Designing an antibody against an archaeal PH domain-containing protein

The target is a PH domain-containing protein from Archaea, or possibly one domain of it: MKFTLTKKDIFALNQKIKEHTCFRNEQSLDFALSYARRTENWIKALAYAVRAINLDHVFEDGNKRTTALLIKSYIEYEGYEAYKDKVVKLVADIATNRIKSIKRIEEKIKNVIK

The starting binder is an antibody Fv, made of heavy-chain and light-chain variable domains: VH: EVQLVQSGAEVKKPGSSVKVSCKASGGTFRNSIISWVRQAPGQGLEWMGAILPLIDKTNYAQKFQGRVTITADESTSTAYMELSSLRSEDTAVYYCARVDWVKSTPQYWGQGTLVTVSS VL: NFMLTQPHSVSESPGKTVTISCTRSSGGSVGSNLQWYQQRPGSAPTTVIYEGDKRPSGVPDRFSGSIDSSSNSASLTISGLKTEDEADYYCQSLFLLFPYGVFGGGTKLTVL

In silico complex, binder last:
């Protein structure tokens, strides 16, 4: 399994943004991570987590910023660099347009990589 | 003021283990990432592993996987590195280093602990 | 796993400028949390640059850092060289979430 992040890791990302982190929909994150671990395609795996956090409001607060930090952190871990402005736009686009397709989210993630 | 104070030098026999301590002061200990780095005589810096106490997460360099254990005790603000099955090539100065998970901080370094492995 | 390559040694005269490179093997990014450490003989390392271009309190502004995405590298630049700058310099890519770090091989700076 190539996807290495746990629910605790994602909770810590929200703690970096918000002092008082609380789950609002922990079960949606659990479900997303179970699917993320089934694929060897790390961008597809990331897309599952991105969809859950950004659309299902996994946290009480800071979901968009946590999503952006997750994308940037994982892209860098994989040895790439992200366009910062494109990551912010991607997170906003997914939320505004309610983009649920994993394939579409995966394509958008590919487009933020330099 | 952030400070890291390590335990004193040790002389060990091949096949034994060593446990080095790193007491942190200043900042919020559980938000620290504590890394362990070694330097053999005349050589460069080598990353061994790290711990984030906030979520009790450890990670080890593949070279040391199975021989190194990194732990933290929040009640004493102290991190530990234990290296087992010592060999002569493990003779080195062992450093702890600290950066904050939440705040933007430089890496802070301990003073180093010399571990000599000799028969 | 990747390696960071630094020149083994560099030298320059007092008052001049030196640049030390740190390049990721096999391509890819050195990361945004790129550290530079100074180490004098017999001493622990000290941080002179963190997060690519930030200076800790007490580090002179003649030390600067940059990251060049197009060449998968980072640079430490020391202007107005002083004899006290003579030391070994190490870069490190630091990934906080995982947590994980990779050191360069080190560069011996000689001030002639």
């Amino acid at each position: 399994m190539k996807f290495t992040l746990t629910k605790k890791d994602i909770f810590a990302l929200n703690q970096k943004i918000k002092e008082h982190t609380c789950f609002r929909n922990e079960q949606s994150l659990d479900f997303a991570l179970s699917y993320a671990r089934r694929t060897e395609n790390w961008i597809k795996a990331l897309a599952y987590a991105v969809r859950a956090i950004n659309l299902d409001h996994v946290f009480e607060d800071g979901n968009k910023r946590t999503t952006a930090l997750l994308i940037k952190s994982y892209i860098e871990y994989e040895g790439y660099e992200a366009y910062k402005d494109k990551v912010v736009k991607l997170v906003a686009d997914i939320a505004t347009n309610r983009i649920k397709s994993i394939k579409r989210i995966e394509e958008k993630i590919k487009n933020v990589i330099k | 003021e952030v400070q890291l104070v390590q335990s004193g030098a040790e002389v060990k026999k091949p096949g034994s283990s060593v446990k080095v301590s790193c007491k942190a002061s200043g900042g919020t200990f559980r938000n620290s990432i504590i890394s362990w780095v070694r330097q053999a005589p005349g050589q460069g810096l080598e990353w061994m592993g790290a711990i984030l106490p906030l979520i009790d997460k450890t990670n080890y360099a593949q070279k040391f996987q199975g021989r190194v254990t990194i732990t933290a005790d929040e009640s004493t603000s102290t991190a530990y590195m234990e290296l087992s099955s010592l060999r002569s090539e493990d003779t080195a100065v062992y450093y702890c280093a600290r950066v904050d998970w939440v705040k933007s901080t430089p890496q802070y370094w301990g003073q180093g602990t010399l571990v000599t492995v000799s028969s | 796993n990747f390696m960071l390559t630094q020149p083994h040694s560099v030298s320059e005269s007092p008052g001049k400028t030196v640049t030390i490179s740190c390049t990721r093997s096999s391509g890819g990014s050195v990361g945004s949390n790129l550290q530079w450490y100074q180490q004098r003989p017999g001493s622990a390392p000290t941080t002179v640059i963190y997060e690519g271009d930030k200076r800790p309190s007490g580090v002179p502004d003649r030390f600067s850092g940059s990251i060049d995405s197009s060449s998968n590298s980072a640079s430490l630049t020391i202007s107005g060289l002083k004899t006290e700058d003579e030391a070994d310099y190490y870069c490190q890519s630091l990934f906080l979430l995982f947590p994980y770090g990779v050191f360069g091989g080190g560069t011996k700076l000689t001030v002639l």

The site is mostly helical and has two parts. One runs from target Leu5 to Lys16, mixing charged residues with nonpolar Ala12 and Leu13. The other runs from target Lys72 through Glu76 and Tyr77 into a loop at Gly79. Residues are numbered sequentially along each chain.

All structures here are computed, and calculation, not measurement, also decides whether a substitution strengthens binding, weakens it or leaves it alone. Each candidate is built from and compared with the best design so far, called the template.

What happens with aspartate in place of heavy-chain Val102, glutamate in place of heavy-chain Lys103 and lysine in place of light-chain Gly28? The valine grazes target Gln15 and Lys16, the old lysine has no lasting contact, and the glycine brushes target Gly79. Predicted binding is essentially unchanged, so the template stays. The new lysine rests against target Gly79, while the two acids find little to engage.

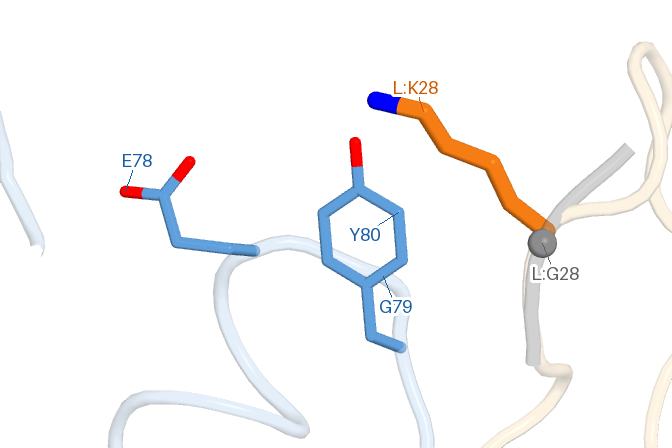
Lysine in place of light-chain Gly28 beside target Glu78, Gly79 and Tyr80, with the old residue gray, the new one orange and target residues blue. Here and below, any dashes link polar atoms that lie close in one sampled model; the discussion ignores those that don't recur across predictions.

How about histidine in place of heavy-chain Lys57, valine in place of heavy-chain Trp101 and lysine in place of light-chain Ser29? The old lysine forms a salt bridge with target Asp9, the tryptophan covers target Ala12, Leu13 and Lys16, and the serine holds target Gly79 and Tyr80. Predicted binding is sharply reduced, and no reliable bound structure emerges. One plausible cause is that valine can reproduce neither tryptophan's broad surface nor its hydrogen bond to the target Ala12 backbone.

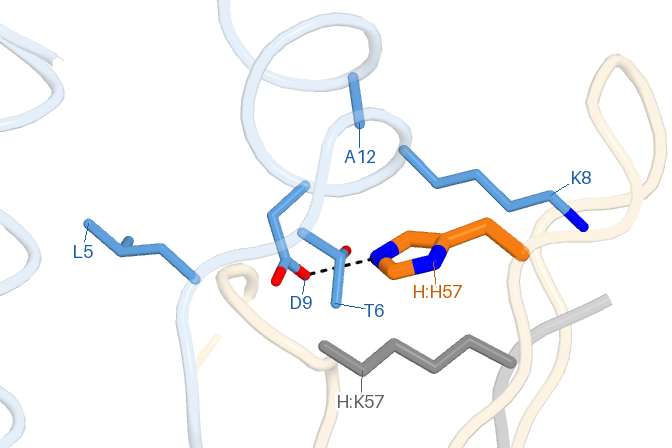
Histidine in place of heavy-chain Lys57, with target Thr6, Lys8 and Asp9.

What comes of tyrosines in place of light-chain Gly31 and Leu97, with leucine in place of light-chain Phe98? The glycine skims target Glu76, the old leucine touches target Leu5, Asp9 and Leu13, and the phenylalanine meets target Leu5, Tyr74 and Tyr77. The result is a large predicted loss. The antibody cannot be placed with confidence, perhaps because resizing two neighboring side chains spoils a nonpolar fit.

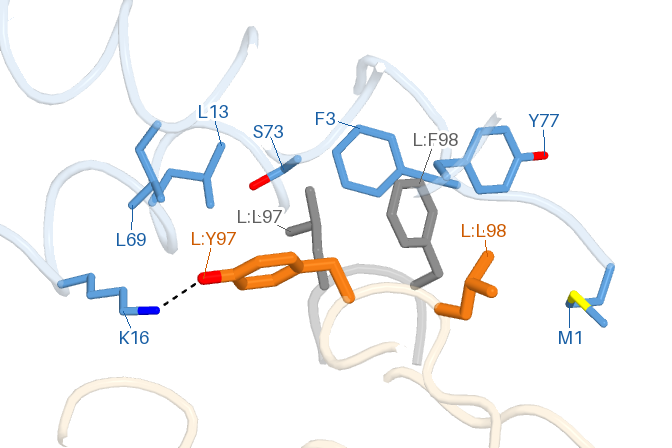
Tyrosine and leucine in place of light-chain Leu97 and Phe98, with target Phe3, Leu13 and Tyr77.

What do phenylalanine in place of heavy-chain Leu52, arginine in place of heavy-chain Lys57 and aspartate in place of light-chain Leu96 do? The heavy-chain leucine has no steady partner, the lysine pairs with target Asp9, and the light-chain leucine just reaches target Lys16. Predicted binding is improved, and this candidate becomes the template. The phenylalanine meets target Ala12, the arginine keeps the salt bridge and adds a hydrogen bond to target Thr6, and the aspartate pairs with target Lys16 and Lys72, though close to the like charge of target Glu76. Any of these additions could contribute.

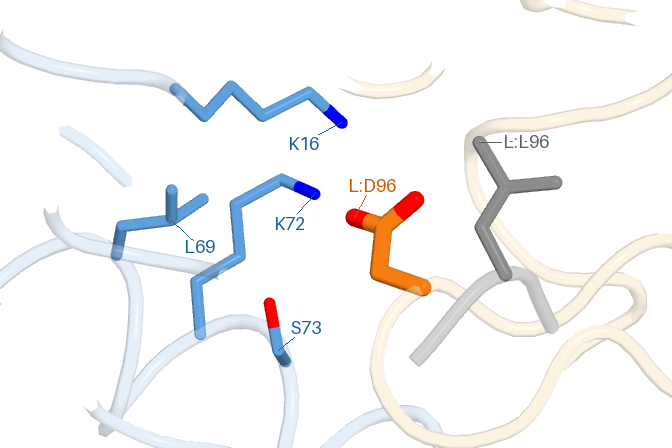
Aspartate in place of light-chain Leu96, with target Lys16 and Lys72.

What follows from histidine in place of heavy-chain Val102, arginine in place of light-chain Gly28 and glutamine in place of light-chain Asp96? The valine now lies against target Gln15 and Glu19, the glycine brushes target Gly79, and the aspartate holds its salt bridges. This candidate comes out ahead in the prediction, and all three substitutions enter the template. The histidine contacts target Glu19, the arginine leans on target Gly79, and the glutamine only grazes target Lys16. The lost salt bridges may have been worth little with target Glu76 repelling the aspartate.

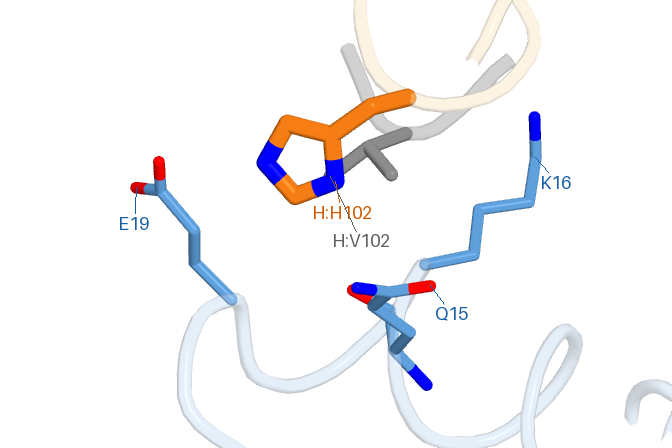
Histidine in place of heavy-chain Val102, with target Gln15, Lys16 and Glu19.

How does the light chain respond to asparagines in place of Ser32 and Leu97, plus isoleucine in place of Phe98? The serine hydrogen-bonds to target Lys72 and Glu76, the leucine touches target Asp9 and Leu13, and the phenylalanine now meets target Phe3 and Tyr77. The combination is strongly disfavored by the calculation. There is no dependable structure to inspect, but polar asparagine is probably a poor neighbor for target Leu13.

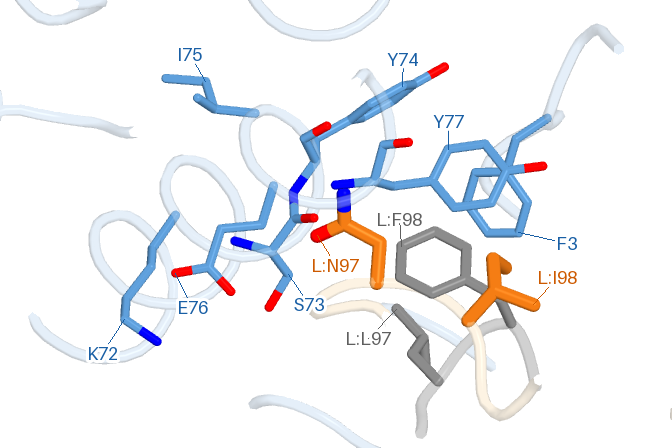
Asparagine and isoleucine in place of light-chain Leu97 and Phe98, laid onto the template's pose, with target Phe3, Tyr74 and Tyr77.

What if the light chain takes leucine in place of Arg28, histidine in place of Ser32 and arginine in place of Leu97? The old residues contact target Gly79, target Lys72 and Glu76, and target Asp9 and Leu13, respectively. This candidate falls far behind in the prediction, and its placement is uncertain. A ring may crowd the serine's spot, and a charge may not suit the leucine's partly nonpolar surroundings.

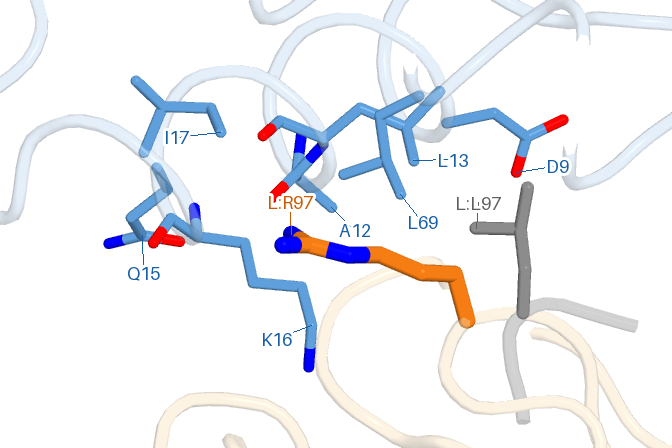
Arginine in place of light-chain Leu97, laid onto the template's pose, with target Asp9, Leu13 and Lys16.

What is the effect of glycine in place of heavy-chain Asn31, with phenylalanines in place of heavy-chain His102 and light-chain Gln96? The asparagine has no stable contact, the histidine touches target Glu19, and the glutamine grazes target Lys16. The answer is a predicted gain, making this the template. Of the new residues, only heavy-chain Phe102 steadily engages the target, lying against its Gln15 and Lys16. The ring plausibly suits the carbon stretches of those long side chains. Light-chain Leu97 and Phe98 also regain target Leu5, so the benefit may be partly indirect.

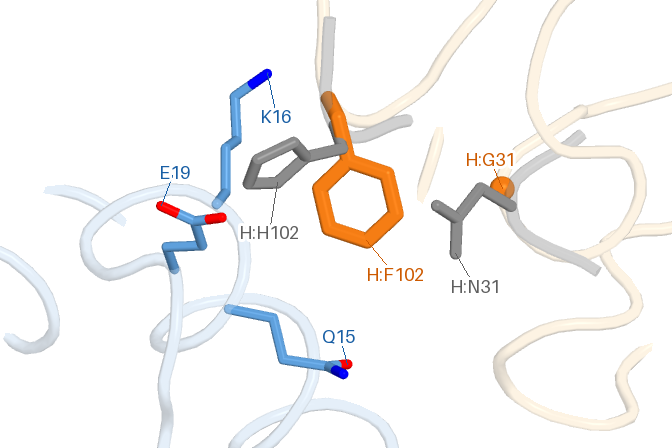
Phenylalanine and glycine in place of heavy-chain His102 and Asn31, with target Gln15, Lys16 and Glu19.

Where do serine in place of heavy-chain Ile33, lysine in place of heavy-chain Leu54 and leucine in place of light-chain Tyr100 lead? Only the old leucine has a regular partner, target Ala12. Predicted binding is reduced. The lysine hydrogen-bonds to target Gln15 and the new leucine reaches target Tyr77, but heavy-chain Trp101 loses its hold on target Ala12 and Leu13, which likely outweighs both additions.

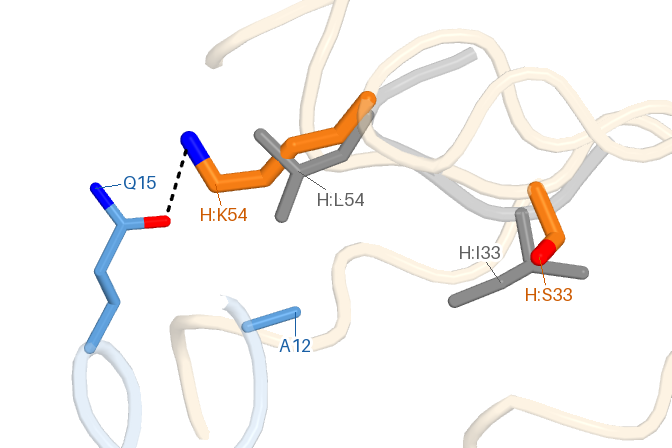
Lysine and serine in place of heavy-chain Leu54 and Ile33, with target Ala12 and Gln15.

How does a heavy chain fare with valine in place of Pro53, lysine in place of Leu54 and phenylalanine in place of Val99? The leucine sits against target Ala12, while the other two lack lasting contacts. The calculation disfavors this candidate. The antibody shifts, and the lysine hydrogen-bonds to target Gln15 and the target Glu19 backbone. The template's salt bridge between heavy-chain Asp56 and target Lys8 disappears, which may be part of the cost.

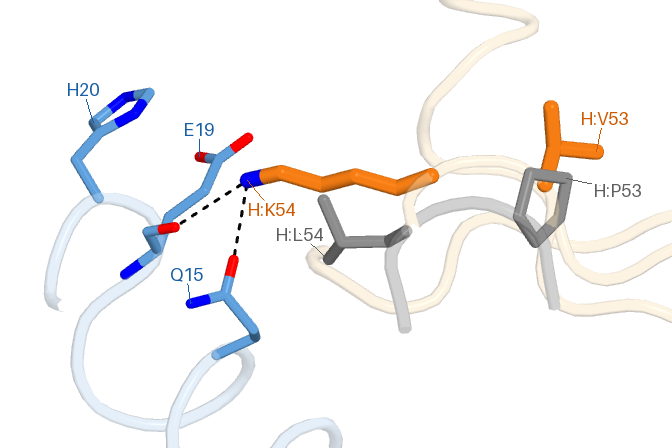
Lysine and valine in place of heavy-chain Leu54 and Pro53, with target Gln15, Glu19 and His20 and the template laid onto the new pose.

What about lysine in place of heavy-chain Leu54, aspartate in place of heavy-chain Thr105 and isoleucine in place of light-chain Val30? The leucine's contact with target Ala12 is the only steady one among them. The predicted loss is large. Although the lysine forms a salt bridge with target Glu19, heavy-chain Asp56 loses its bridge to target Lys8, and light-chain Ser32 its bond to target Lys72. Lysine here may reach polar partners at the expense of the wider fit, though it is never tested alone.

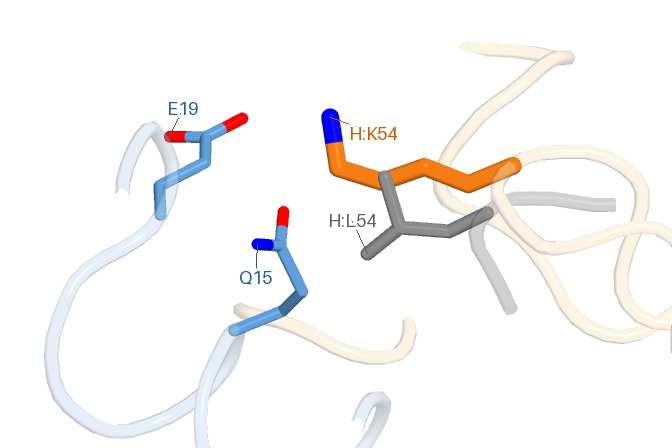
Lysine in place of heavy-chain Leu54, with target Gln15 and Glu19 and the template laid onto the new pose.

What results from glycine in place of heavy-chain Asp56, phenylalanine in place of light-chain Arg28 and valine in place of light-chain Ser29? The aspartate pairs with target Lys8, and the arginine touches target Gly79. The serine shares a backbone hydrogen bond with that glycine and rests on target Tyr80. These substitutions are predicted to diminish binding. The phenylalanine takes over the serine's contacts, but the new glycine and valine engage nothing steadily. Losing the salt bridge probably matters, as may the loss of light-chain hydrogen bonds to target Lys72 and Glu81.

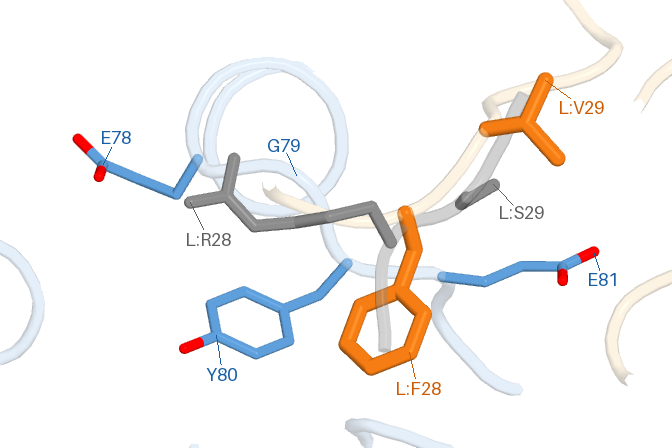
Phenylalanine and valine in place of light-chain Arg28 and Ser29, with target Gly79, Tyr80 and Glu81.

How do tyrosines in place of heavy-chain Phe102 and light-chain Leu97 combine with glycine in place of light-chain Ser32? The phenylalanine covers target Gln15 and Lys16, the leucine meets target Leu5 and Leu13, and the serine bonds to target Lys72 and Glu76. Predicted binding is greatly reduced. The heavy-chain tyrosine moves to target Glu19, and the light-chain one keeps target Leu13 but trades Leu5 for Lys16 and Ser73. Glycine has no hydroxyl to preserve the serine's bonds, a likely part of the penalty.

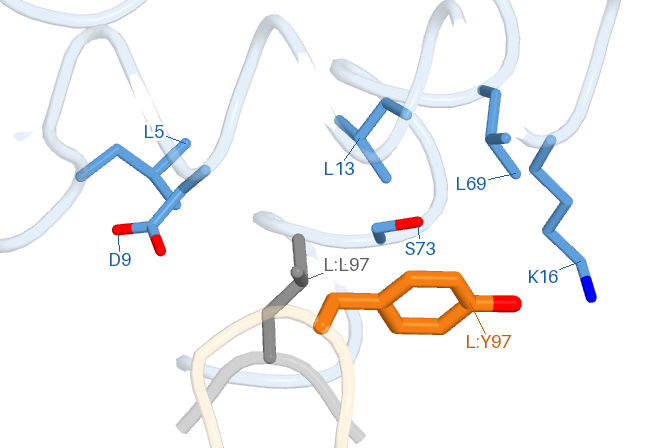
Tyrosine in place of light-chain Leu97, with target Leu5, Leu13, Lys16 and Ser73.

What does the calculation make of aspartate in place of heavy-chain Leu54, tyrosine in place of light-chain Ser29 and histidine in place of light-chain Phe95? The leucine touches target Ala12, the serine target Gly79 and Tyr80, and the phenylalanine target Glu76. The candidate comes out far behind in the prediction. The tyrosine keeps and extends the serine's contacts and the histidine bonds to the target Tyr77 backbone, but the aspartate finds no partner. The salt bridge to target Lys8 and the hydrogen bond to target Lys72 vanish, possibly outweighing the additions.

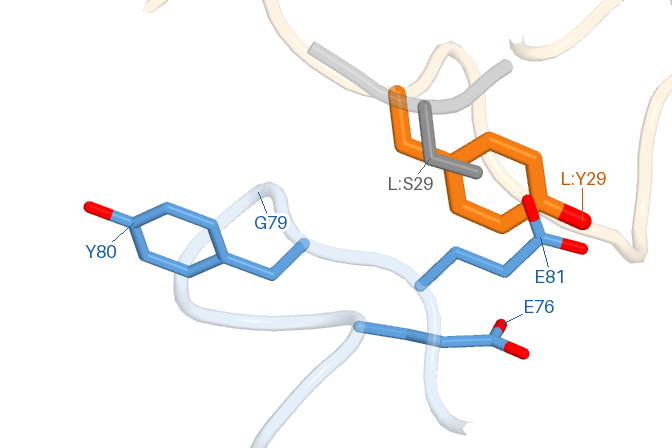
Tyrosine in place of light-chain Ser29, with target Glu76, Gly79, Tyr80 and Glu81.

What happens when the light chain carries phenylalanine in place of Arg28, glycine in place of Ser29 and aspartate in place of Ser32? The first two old residues hold the loop at target Gly79, and the third bonds to target Lys72 and Glu76. A large predicted loss follows. The phenylalanine and glycine only skim the loop. The aspartate forms salt bridges with target Lys72 and Lys84 but sits near target Glu76, so repulsion and a loosened loop are both plausible causes.

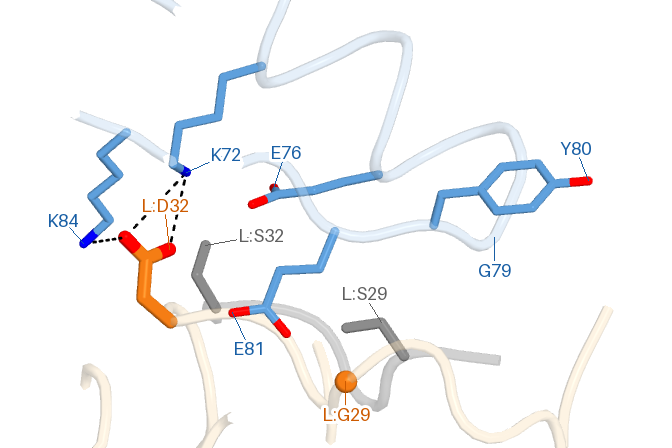
Aspartate and glycine in place of light-chain Ser32 and Ser29, with target Lys72, Glu76, Glu81 and Lys84.

The best design is therefore the template with heavy-chain Gly31, Phe52, Arg57 and Phe102 and light-chain Arg28 and Phe96. Its interface is confidently modelled, and its predicted binding is far better than the starting antibody's: VH: EVQLVQSGAEVKKPGSSVKVSCKASGGTFRGSIISWVRQAPGQGLEWMGAIFPLIDRTNYAQKFQGRVTITADESTSTAYMELSSLRSEDTAVYYCARVDWFKSTPQYWGQGTLVTVSS VL: NFMLTQPHSVSESPGKTVTISCTRSSGRSVGSNLQWYQQRPGSAPTTVIYEGDKRPSGVPDRFSGSIDSSSNSASLTISGLKTEDEADYYCQSLFFLFPYGVFGGGTKLTVL

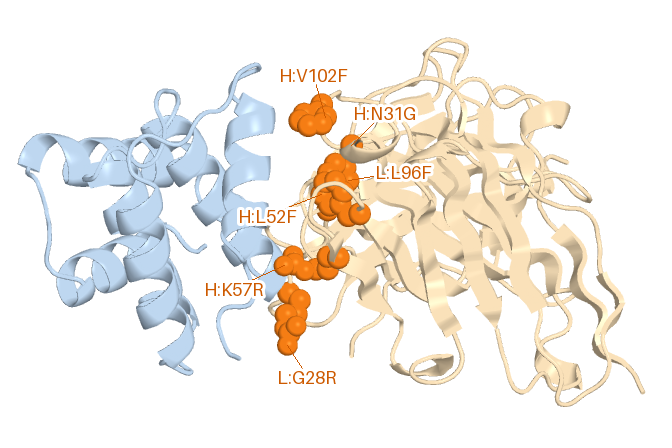
The whole final complex, with the target pale blue, the antibody pale orange and the side chains that differ from the start as orange spheres.

On the helix around target Ala12, the predictions favor nonpolar cover with matching charges alongside. Heavy-chain Trp101 lies over target Ala12, Leu13 and Lys16, supported by heavy-chain Leu54, Ile55 and Phe102. Acidic heavy-chain Asp56 and basic heavy-chain Arg57 pair with target Lys8 and Asp9.

From the light chain, they favor hydrophobic Leu97 and Phe98 against target Leu5, Leu13, Tyr74 and Tyr77, and the small hydroxyl of light-chain Ser32 between target Lys72 and Glu76. Light-chain Phe95 also rests on that glutamate, while light-chain Arg28, Ser29 and Ser69 hold the loop from target Gly79 to Glu81.

They disfavor every candidate that puts a charge at heavy-chain position 54 or replaces heavy-chain Trp101 or light-chain Ser29, Ser32, Leu97 or Phe98, although grouped substitutions leave individual blame uncertain. Against this target, a new salt bridge or hydrogen bond is not expected to help much if it unsettles the contacts already in place.